# Antibody recognition of ferrous iron transport protein A

The surface covered by this antibody Fv lay on ferrous iron transport protein A from a PVC group bacterium. It took in a largely nonpolar stretch of β-strands carrying an arginine, the adjoining loops, and the leucine-rich face of a helix.

Target sequence: MTTVHHSHQTHHPAPHHAGVPLTHTRPGQRIRVIAVDAGHALVARLCALGLTPGITAEVVAVGAGPVVLNVMGSRIVLGHGMADQVRVRLAPVASPAR

Starting Fv: VH: QVQLVQSGAEVKKPGSSVKVSCKASGGSLKYSTISWVRQAPGQGLEWMGWIIVEDIITNYAQKFQGRVIITADESSNTAYMELNSLKSEDTAVYYCAKSTLKPLLEGVYRLTLEFEIWGQGTMVTVSS VL: DIVLTQTPLSLPVSLGDQASISCRSSQSVVDSNGNREFHWYLQKPGQSPKLLIYKSSNRASGVPDRFSGSGSGTDFTLKISRVEAEDLGVYFCSQDYFKLTETFGAGTKLELK

All structures and binding outcomes here were computed, not measured. Numbering runs sequentially along each chain rather than by an antibody scheme. Each mutant was compared with the reference, the best design up to that point, and its changes were carried forward only where stated.

## Heavy-chain L113Y

Heavy-chain Leu113, in CDR-H3, only grazed target Arg75. With tyrosine there, predicted binding was weaker. The ring did lie against Arg75, so added contact was not enough; its bulk may have fitted poorly beside the arginine.

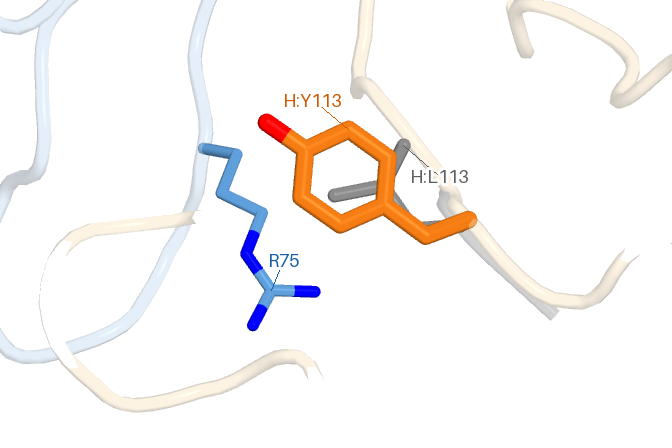
Heavy-chain L113Y beside target Arg75, with the old side chain gray, the new one orange and the target blue. In every panel, a dashed line is a polar contact in that particular model; the text follows the consensus of the predictions, so the two can differ.

## Heavy-chain W50I/Y109D and light-chain L100F

Heavy-chain Trp50 had no lasting target contact, heavy-chain Tyr109 met target Val77 through packing and a backbone hydrogen bond, and light-chain Leu100 touched target Val60 and Arg75. The mutant was expected to be a far weaker binder.

Heavy-chain Asp109 kept the hydrogen bond but lost the packing, while light-chain Phe100 touched target Val60 and Ala61, leaving Arg75. Uncovering nonpolar Val77 was plausibly costly, though no change was tested alone.

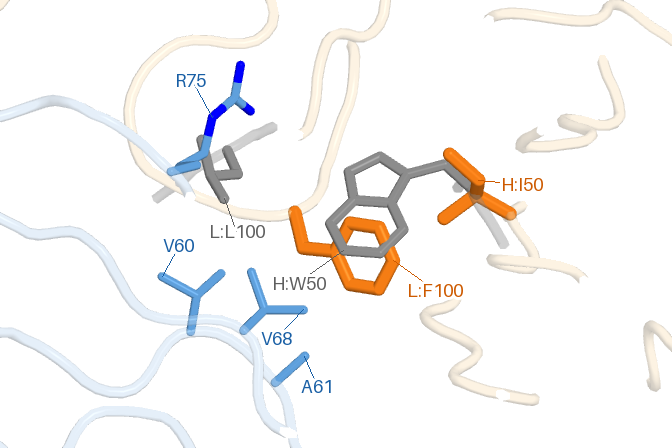
Light-chain L100F and heavy-chain W50I with target Val60, Ala61, Val68 and Arg75.

## Light-chain S32T

Light-chain Ser32, in CDR-L1, rested on target Met72 and hydrogen-bonded to its backbone. Threonine was predicted to be harmless but no improvement. It made the same contacts, probably because it preserved both the hydroxyl and the main-chain position.

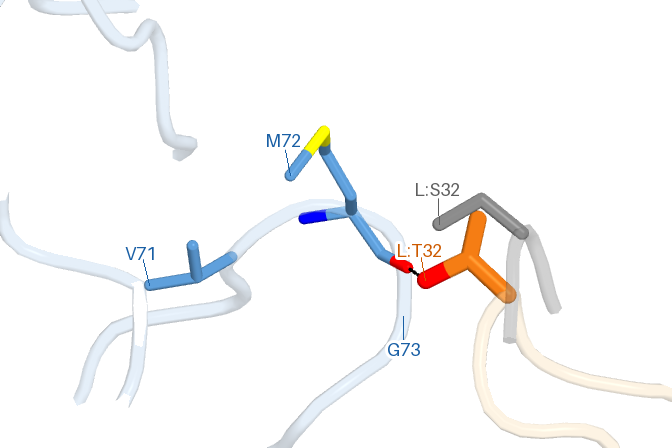
Light-chain S32T with target Val71, Met72 and Gly73.

## Heavy-chain L104V/G107D/L111R

In the heavy chain, Leu104 touched target Leu49, Gly107 bonded backbone to backbone with target Gly79, and Leu111 both bonded to and leaned on target Arg75. Predicted binding was far weaker.

The mutant could not be placed reliably on the target, so contacts offered no explanation. Adding a side chain at the glycine, or setting one arginine against another, could have disturbed the backbone pairing.

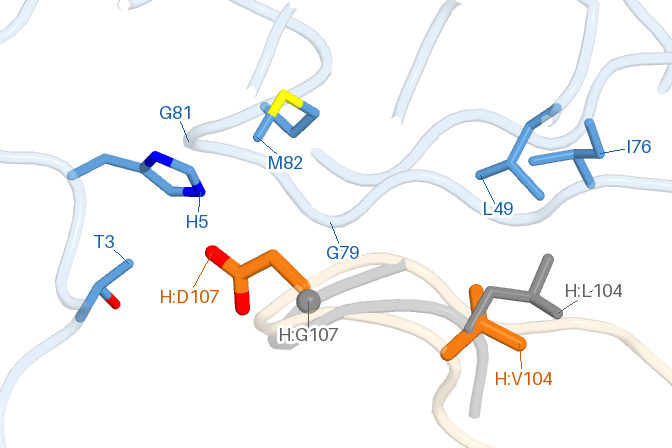
Heavy-chain G107D and L104V with target residues including Leu49, Ile76, Gly79 and Met82.

## Heavy-chain E106K/V108P and light-chain D31S

Heavy-chain Glu106 brushed target Met82, heavy-chain Val108 sat against target Leu78 and Met82, and light-chain Asp31 touched target Gly73. Together the changes were predicted to be harmful.

Heavy-chain Pro108 reached across the target helix, but heavy-chain Leu104 and Leu105 lost helix contacts, and neighbouring Gly107 lost its bond to target Gly79. Proline may have reshaped CDR-H3, although its effect was not isolated.

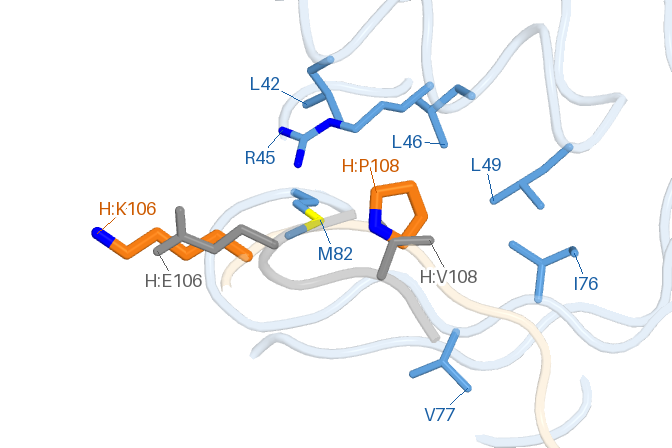
Heavy-chain V108P and E106K with target residues including Leu42, Arg45, Leu46, Leu49 and Met82.

## Heavy-chain L111E

Heavy-chain Leu111 lay against target Arg75, their backbones hydrogen-bonded. The glutamate mutant was expected to be a much weaker binder.

It retained those contacts and added a salt bridge to Arg75. However, light-chain Glu37 and Leu100 came away from that arginine, and light-chain Ser32 lost a bond to target Met72. Arg75 already paired with light-chain Asp96, so another carboxylate may have crowded an acidic site while being costly to strip of water.

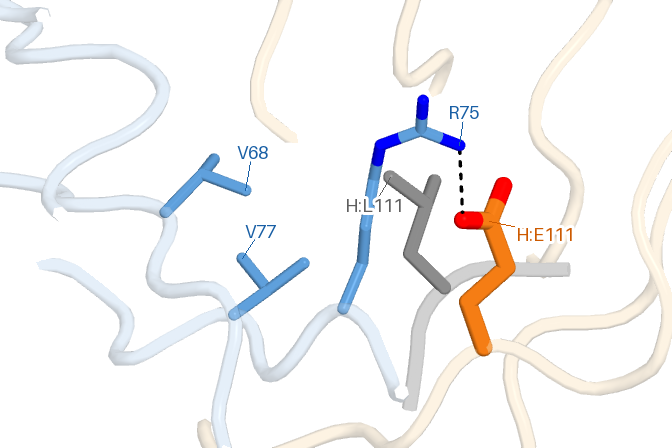
Heavy-chain L111E with target Val68, Arg75 and Val77.

## Heavy-chain I57D

Heavy-chain Ile57, in CDR-H2, covered target Ala61, Pro66 and Val68. Aspartate gave weaker predicted binding. It merely skimmed target Val62 and Gly63, and heavy-chain Ile52, Asp55 and Val108 also lost contacts. A short, charged side chain probably could not hold the loop on this nonpolar patch.

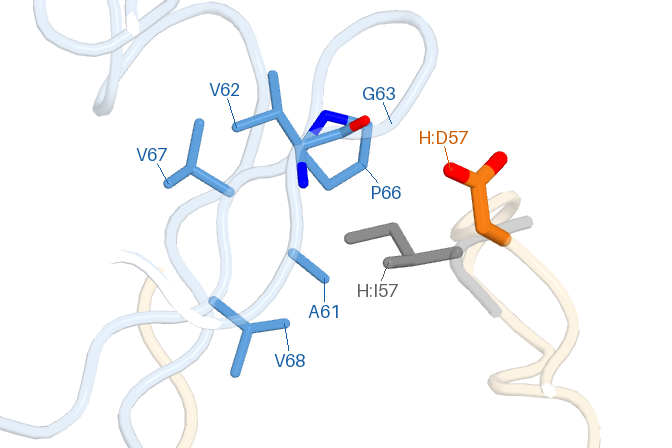
Heavy-chain I57D with target residues including Ala61, Val62, Gly63, Pro66 and Val68.

## Heavy-chain L113G

Heavy-chain Leu113, at the fringe of target Arg75, became glycine. Predicted binding was essentially unchanged. The faint contact persisted, and heavy-chain Leu111 gained contact with target Val77. Together with the tyrosine result, this suggested that the position tolerated losing bulk better than gaining it.

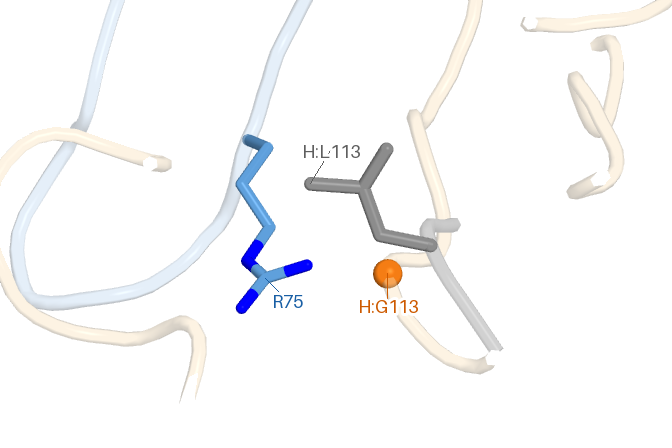
Heavy-chain L113G with target Arg75.

## Light-chain D31M

Light-chain Asp31 lay against target Gly73. Methionine was predicted to be helpful, and this mutant became the reference.

The Gly73 contact remained, while light-chain Ser32 and Asn33 gained hydrogen bonds to that glycine's backbone, with Asn33 also resting on it. The longer, uncharged side chain may have let CDR-L1 settle closer, acting mainly through its neighbours.

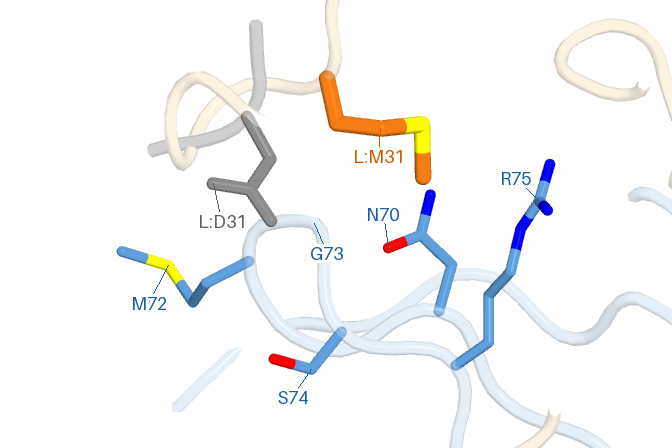
Light-chain D31M with target Asn70, Met72, Gly73, Ser74 and Arg75.

## Heavy-chain L104I/Y109W and light-chain L100K

Heavy-chain Leu104 and Tyr109 contacted target Leu49 and Val77 respectively, and light-chain Leu100 touched target Val60 and Arg75. This combination was expected to be a weaker binder.

Both heavy-chain replacements kept their contacts. Light-chain Lys100 found no stable partner, and the new CDR-L1 bonds to target Gly73 disappeared. A positive charge near Arg75 was a plausible cause, but the other changes could have contributed.

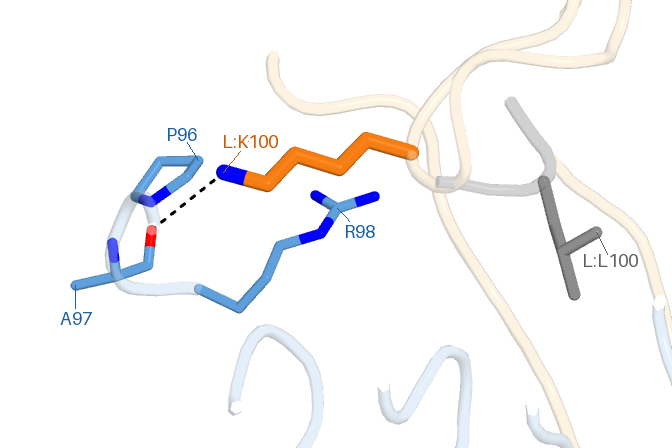
Light-chain L100K, with the old binder laid onto the new pose, and target Pro96, Ala97 and Arg98.

## Light-chain K99P

Light-chain Lys99, in CDR-L3, made only glancing contact with target Val60. Proline left predicted binding about the same. Its ring fitted against target Val60 and Arg75, yet the closer packing brought no evident benefit.

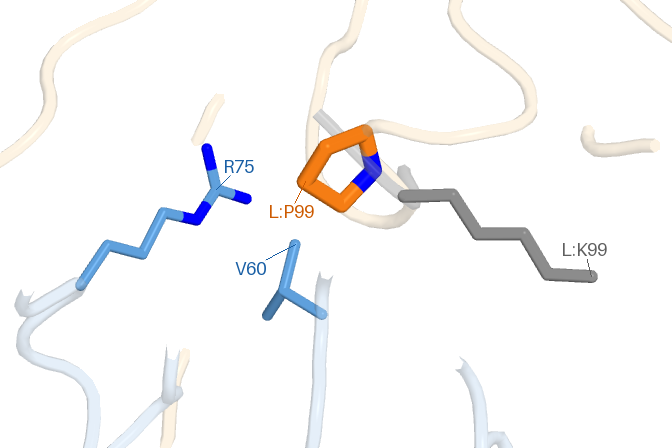
Light-chain K99P with target Val60 and Arg75.

## Heavy-chain I57L/L105F and light-chain K99P

In the reference, heavy-chain Ile57 touched target Pro66 and Val68, heavy-chain Leu105 touched target Arg45 and Leu49, and light-chain Lys99 grazed target Val60. The mutant was expected to be a stronger binder, and all three changes entered the reference.

Heavy-chain Phe105 extended its coverage to target Leu42 and Leu46, heavy-chain Leu57 retained Pro66, and light-chain Pro99 again met Val60 and Arg75. Since K99P alone had been neutral, the heavy-chain changes probably mattered. An aromatic ring would suit the leucine-rich helix, but its share was not isolated.

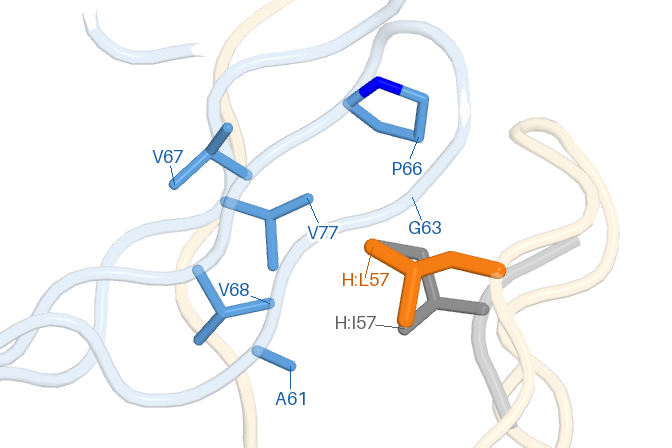
Heavy-chain I57L with target residues including Ala61, Pro66, Val68 and Val77.

## Light-chain N33Y

Light-chain Asn33 touched target Gly73 and hydrogen-bonded to its backbone. Tyrosine was predicted to be neutral. It gave up the bond but lay across both target Met72 and Gly73, so broader packing may have offset the lost polar interaction.

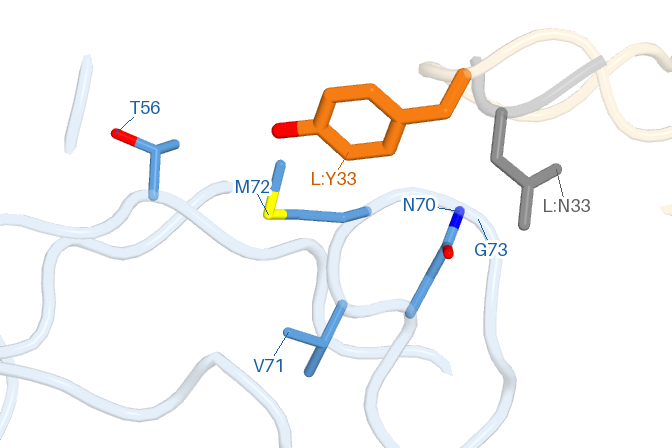
Light-chain N33Y, with the old binder laid onto the new pose, and target Thr56, Asn70, Val71, Met72 and Gly73.

## Heavy-chain T112D and light-chain M31S/P99D

Heavy-chain Thr112 had no consistent target contact, light-chain Met31 touched target Gly73, and light-chain Pro99 met target Val60 and Arg75. Predicted binding became weaker.

In the light chain, Ser31 still touched Gly73, but Asp99 scarcely reached Val60, Tyr97 lost a backbone bond to Arg75, and Lys55 came near that arginine's like charge. Disruption around Arg75 and removal of the methionine could both have contributed.

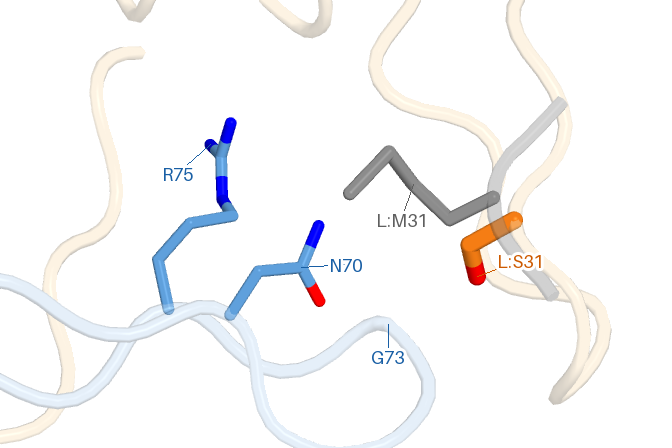
Light-chain M31S with target Asn70, Gly73 and Arg75.

## Heavy-chain L57D

Heavy-chain Leu57 rested on target Pro66. Aspartate was predicted to be harmful. It still touched Pro66, while light-chain Tyr97 lost its bond to target Arg75. As with I57D, a carboxylate seemed a poor match for this nonpolar surface.

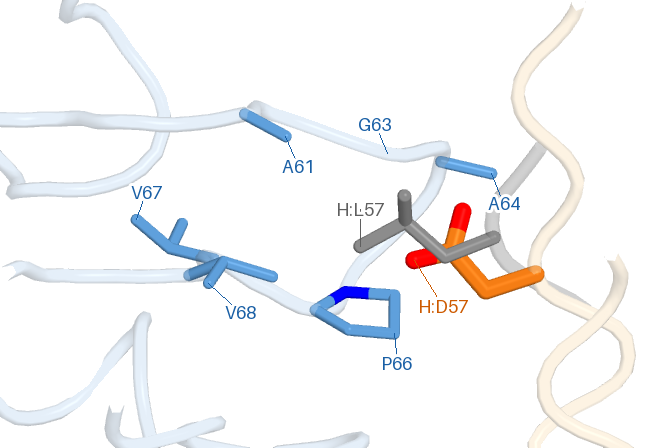
Heavy-chain L57D with target residues including Ala61, Pro66, Val67 and Val68.

## Heavy-chain L57E/F105Y/G107E

In the heavy chain, Leu57 touched target Pro66, Phe105 covered the target helix, and Gly107 bonded to target Gly79. The mutant was expected to be a far weaker binder.

No dependable bound arrangement emerged, leaving the cause uncertain. Acidic residues at heavy-chain positions 57 and 107 had both appeared in earlier unfavorable mutants, which made them plausible contributors.

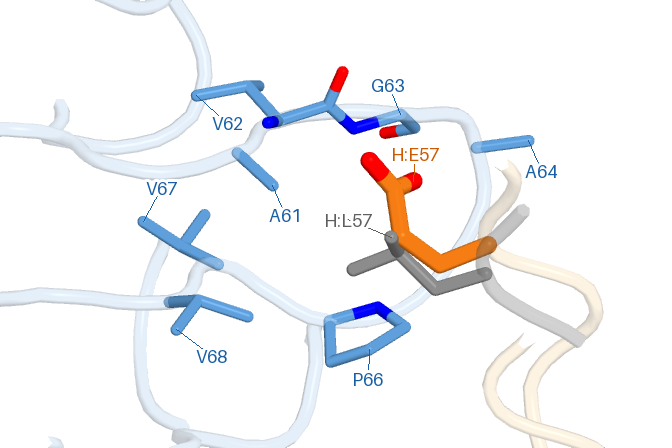
Heavy-chain L57E with target residues including Ala61, Val62, Pro66 and Val68.

## Heavy-chain D55V

Heavy-chain Asp55, in CDR-H2, touched target Pro66 and, in the current reference, hydrogen-bonded to the backbone of target His80. With valine, predicted binding was stronger, and the change was kept.

Valine stayed against Pro66 without the hydrogen bond. A nonpolar partner for the proline ring may have been worth more than a bond that required partly burying a charge.

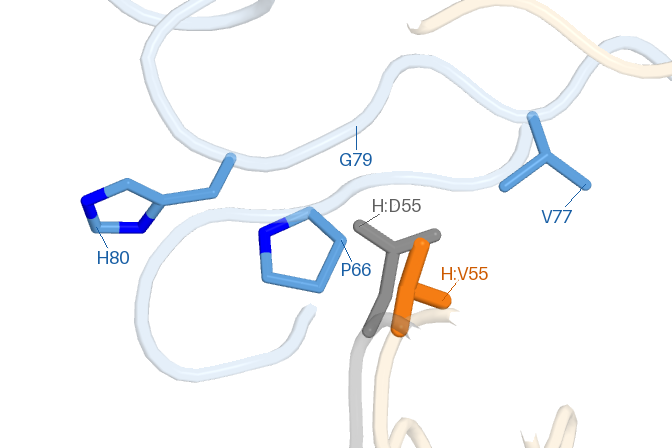
Heavy-chain D55V with target Pro66, Val77, Gly79 and His80.

## Heavy-chain D55V/I57L/L105F and light-chain D31M/K99P

The best design overall carried these five changes. Its interface was modelled with confidence, and it was expected to be a far stronger binder than the starting Fv.

Final Fv: VH: QVQLVQSGAEVKKPGSSVKVSCKASGGSLKYSTISWVRQAPGQGLEWMGWIIVEVILTNYAQKFQGRVIITADESSNTAYMELNSLKSEDTAVYYCAKSTLKPLFEGVYRLTLEFEIWGQGTMVTVSS VL: DIVLTQTPLSLPVSLGDQASISCRSSQSVVMSNGNREFHWYLQKPGQSPKLLIYKSSNRASGVPDRFSGSGSGTDFTLKISRVEAEDLGVYFCSQDYFPLTETFGAGTKLELK

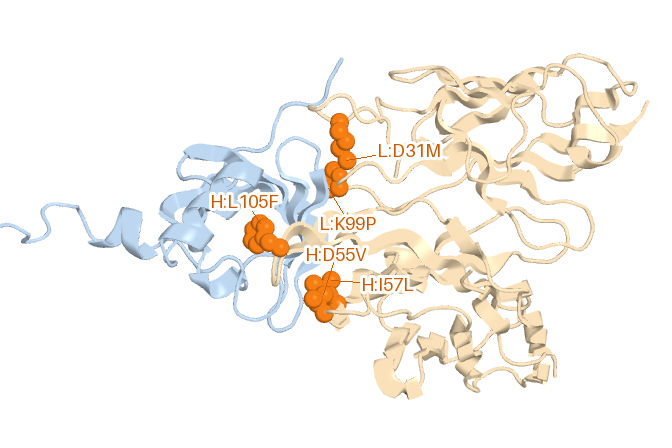
The whole final complex, with the target pale blue, the binder pale orange and the side chains that differ from the start as orange spheres.

## What this target wants from a binder

The predictions favored a CDR-H3 paired along the target backbone, with heavy-chain Gly107, Tyr109 and Leu111 bonded to target Gly79, Val77 and Arg75. Nonpolar side chains surrounded this pairing: heavy-chain Leu104 and Phe105 on the helix, heavy-chain Val108 on target Leu78 and Met82, and heavy-chain Val55 and Leu57 around target Pro66.

In the light chain, they favored methionine at position 31, with its neighbours bonding to the backbone of target Met72 and Gly73. Light-chain Glu37 and Asp96 supplied the salt bridges to Arg75 in the final model.

They disfavored acidic side chains at heavy-chain positions 57 and 111, and tyrosine at 113. Less certainly, because the changes came in groups, they disfavored acids at heavy-chain positions 107 and 109, proline at 108, and lysine at light-chain position 100. Matching nonpolar surfaces while preserving the backbone pairing fared better in the predictions than adding charge.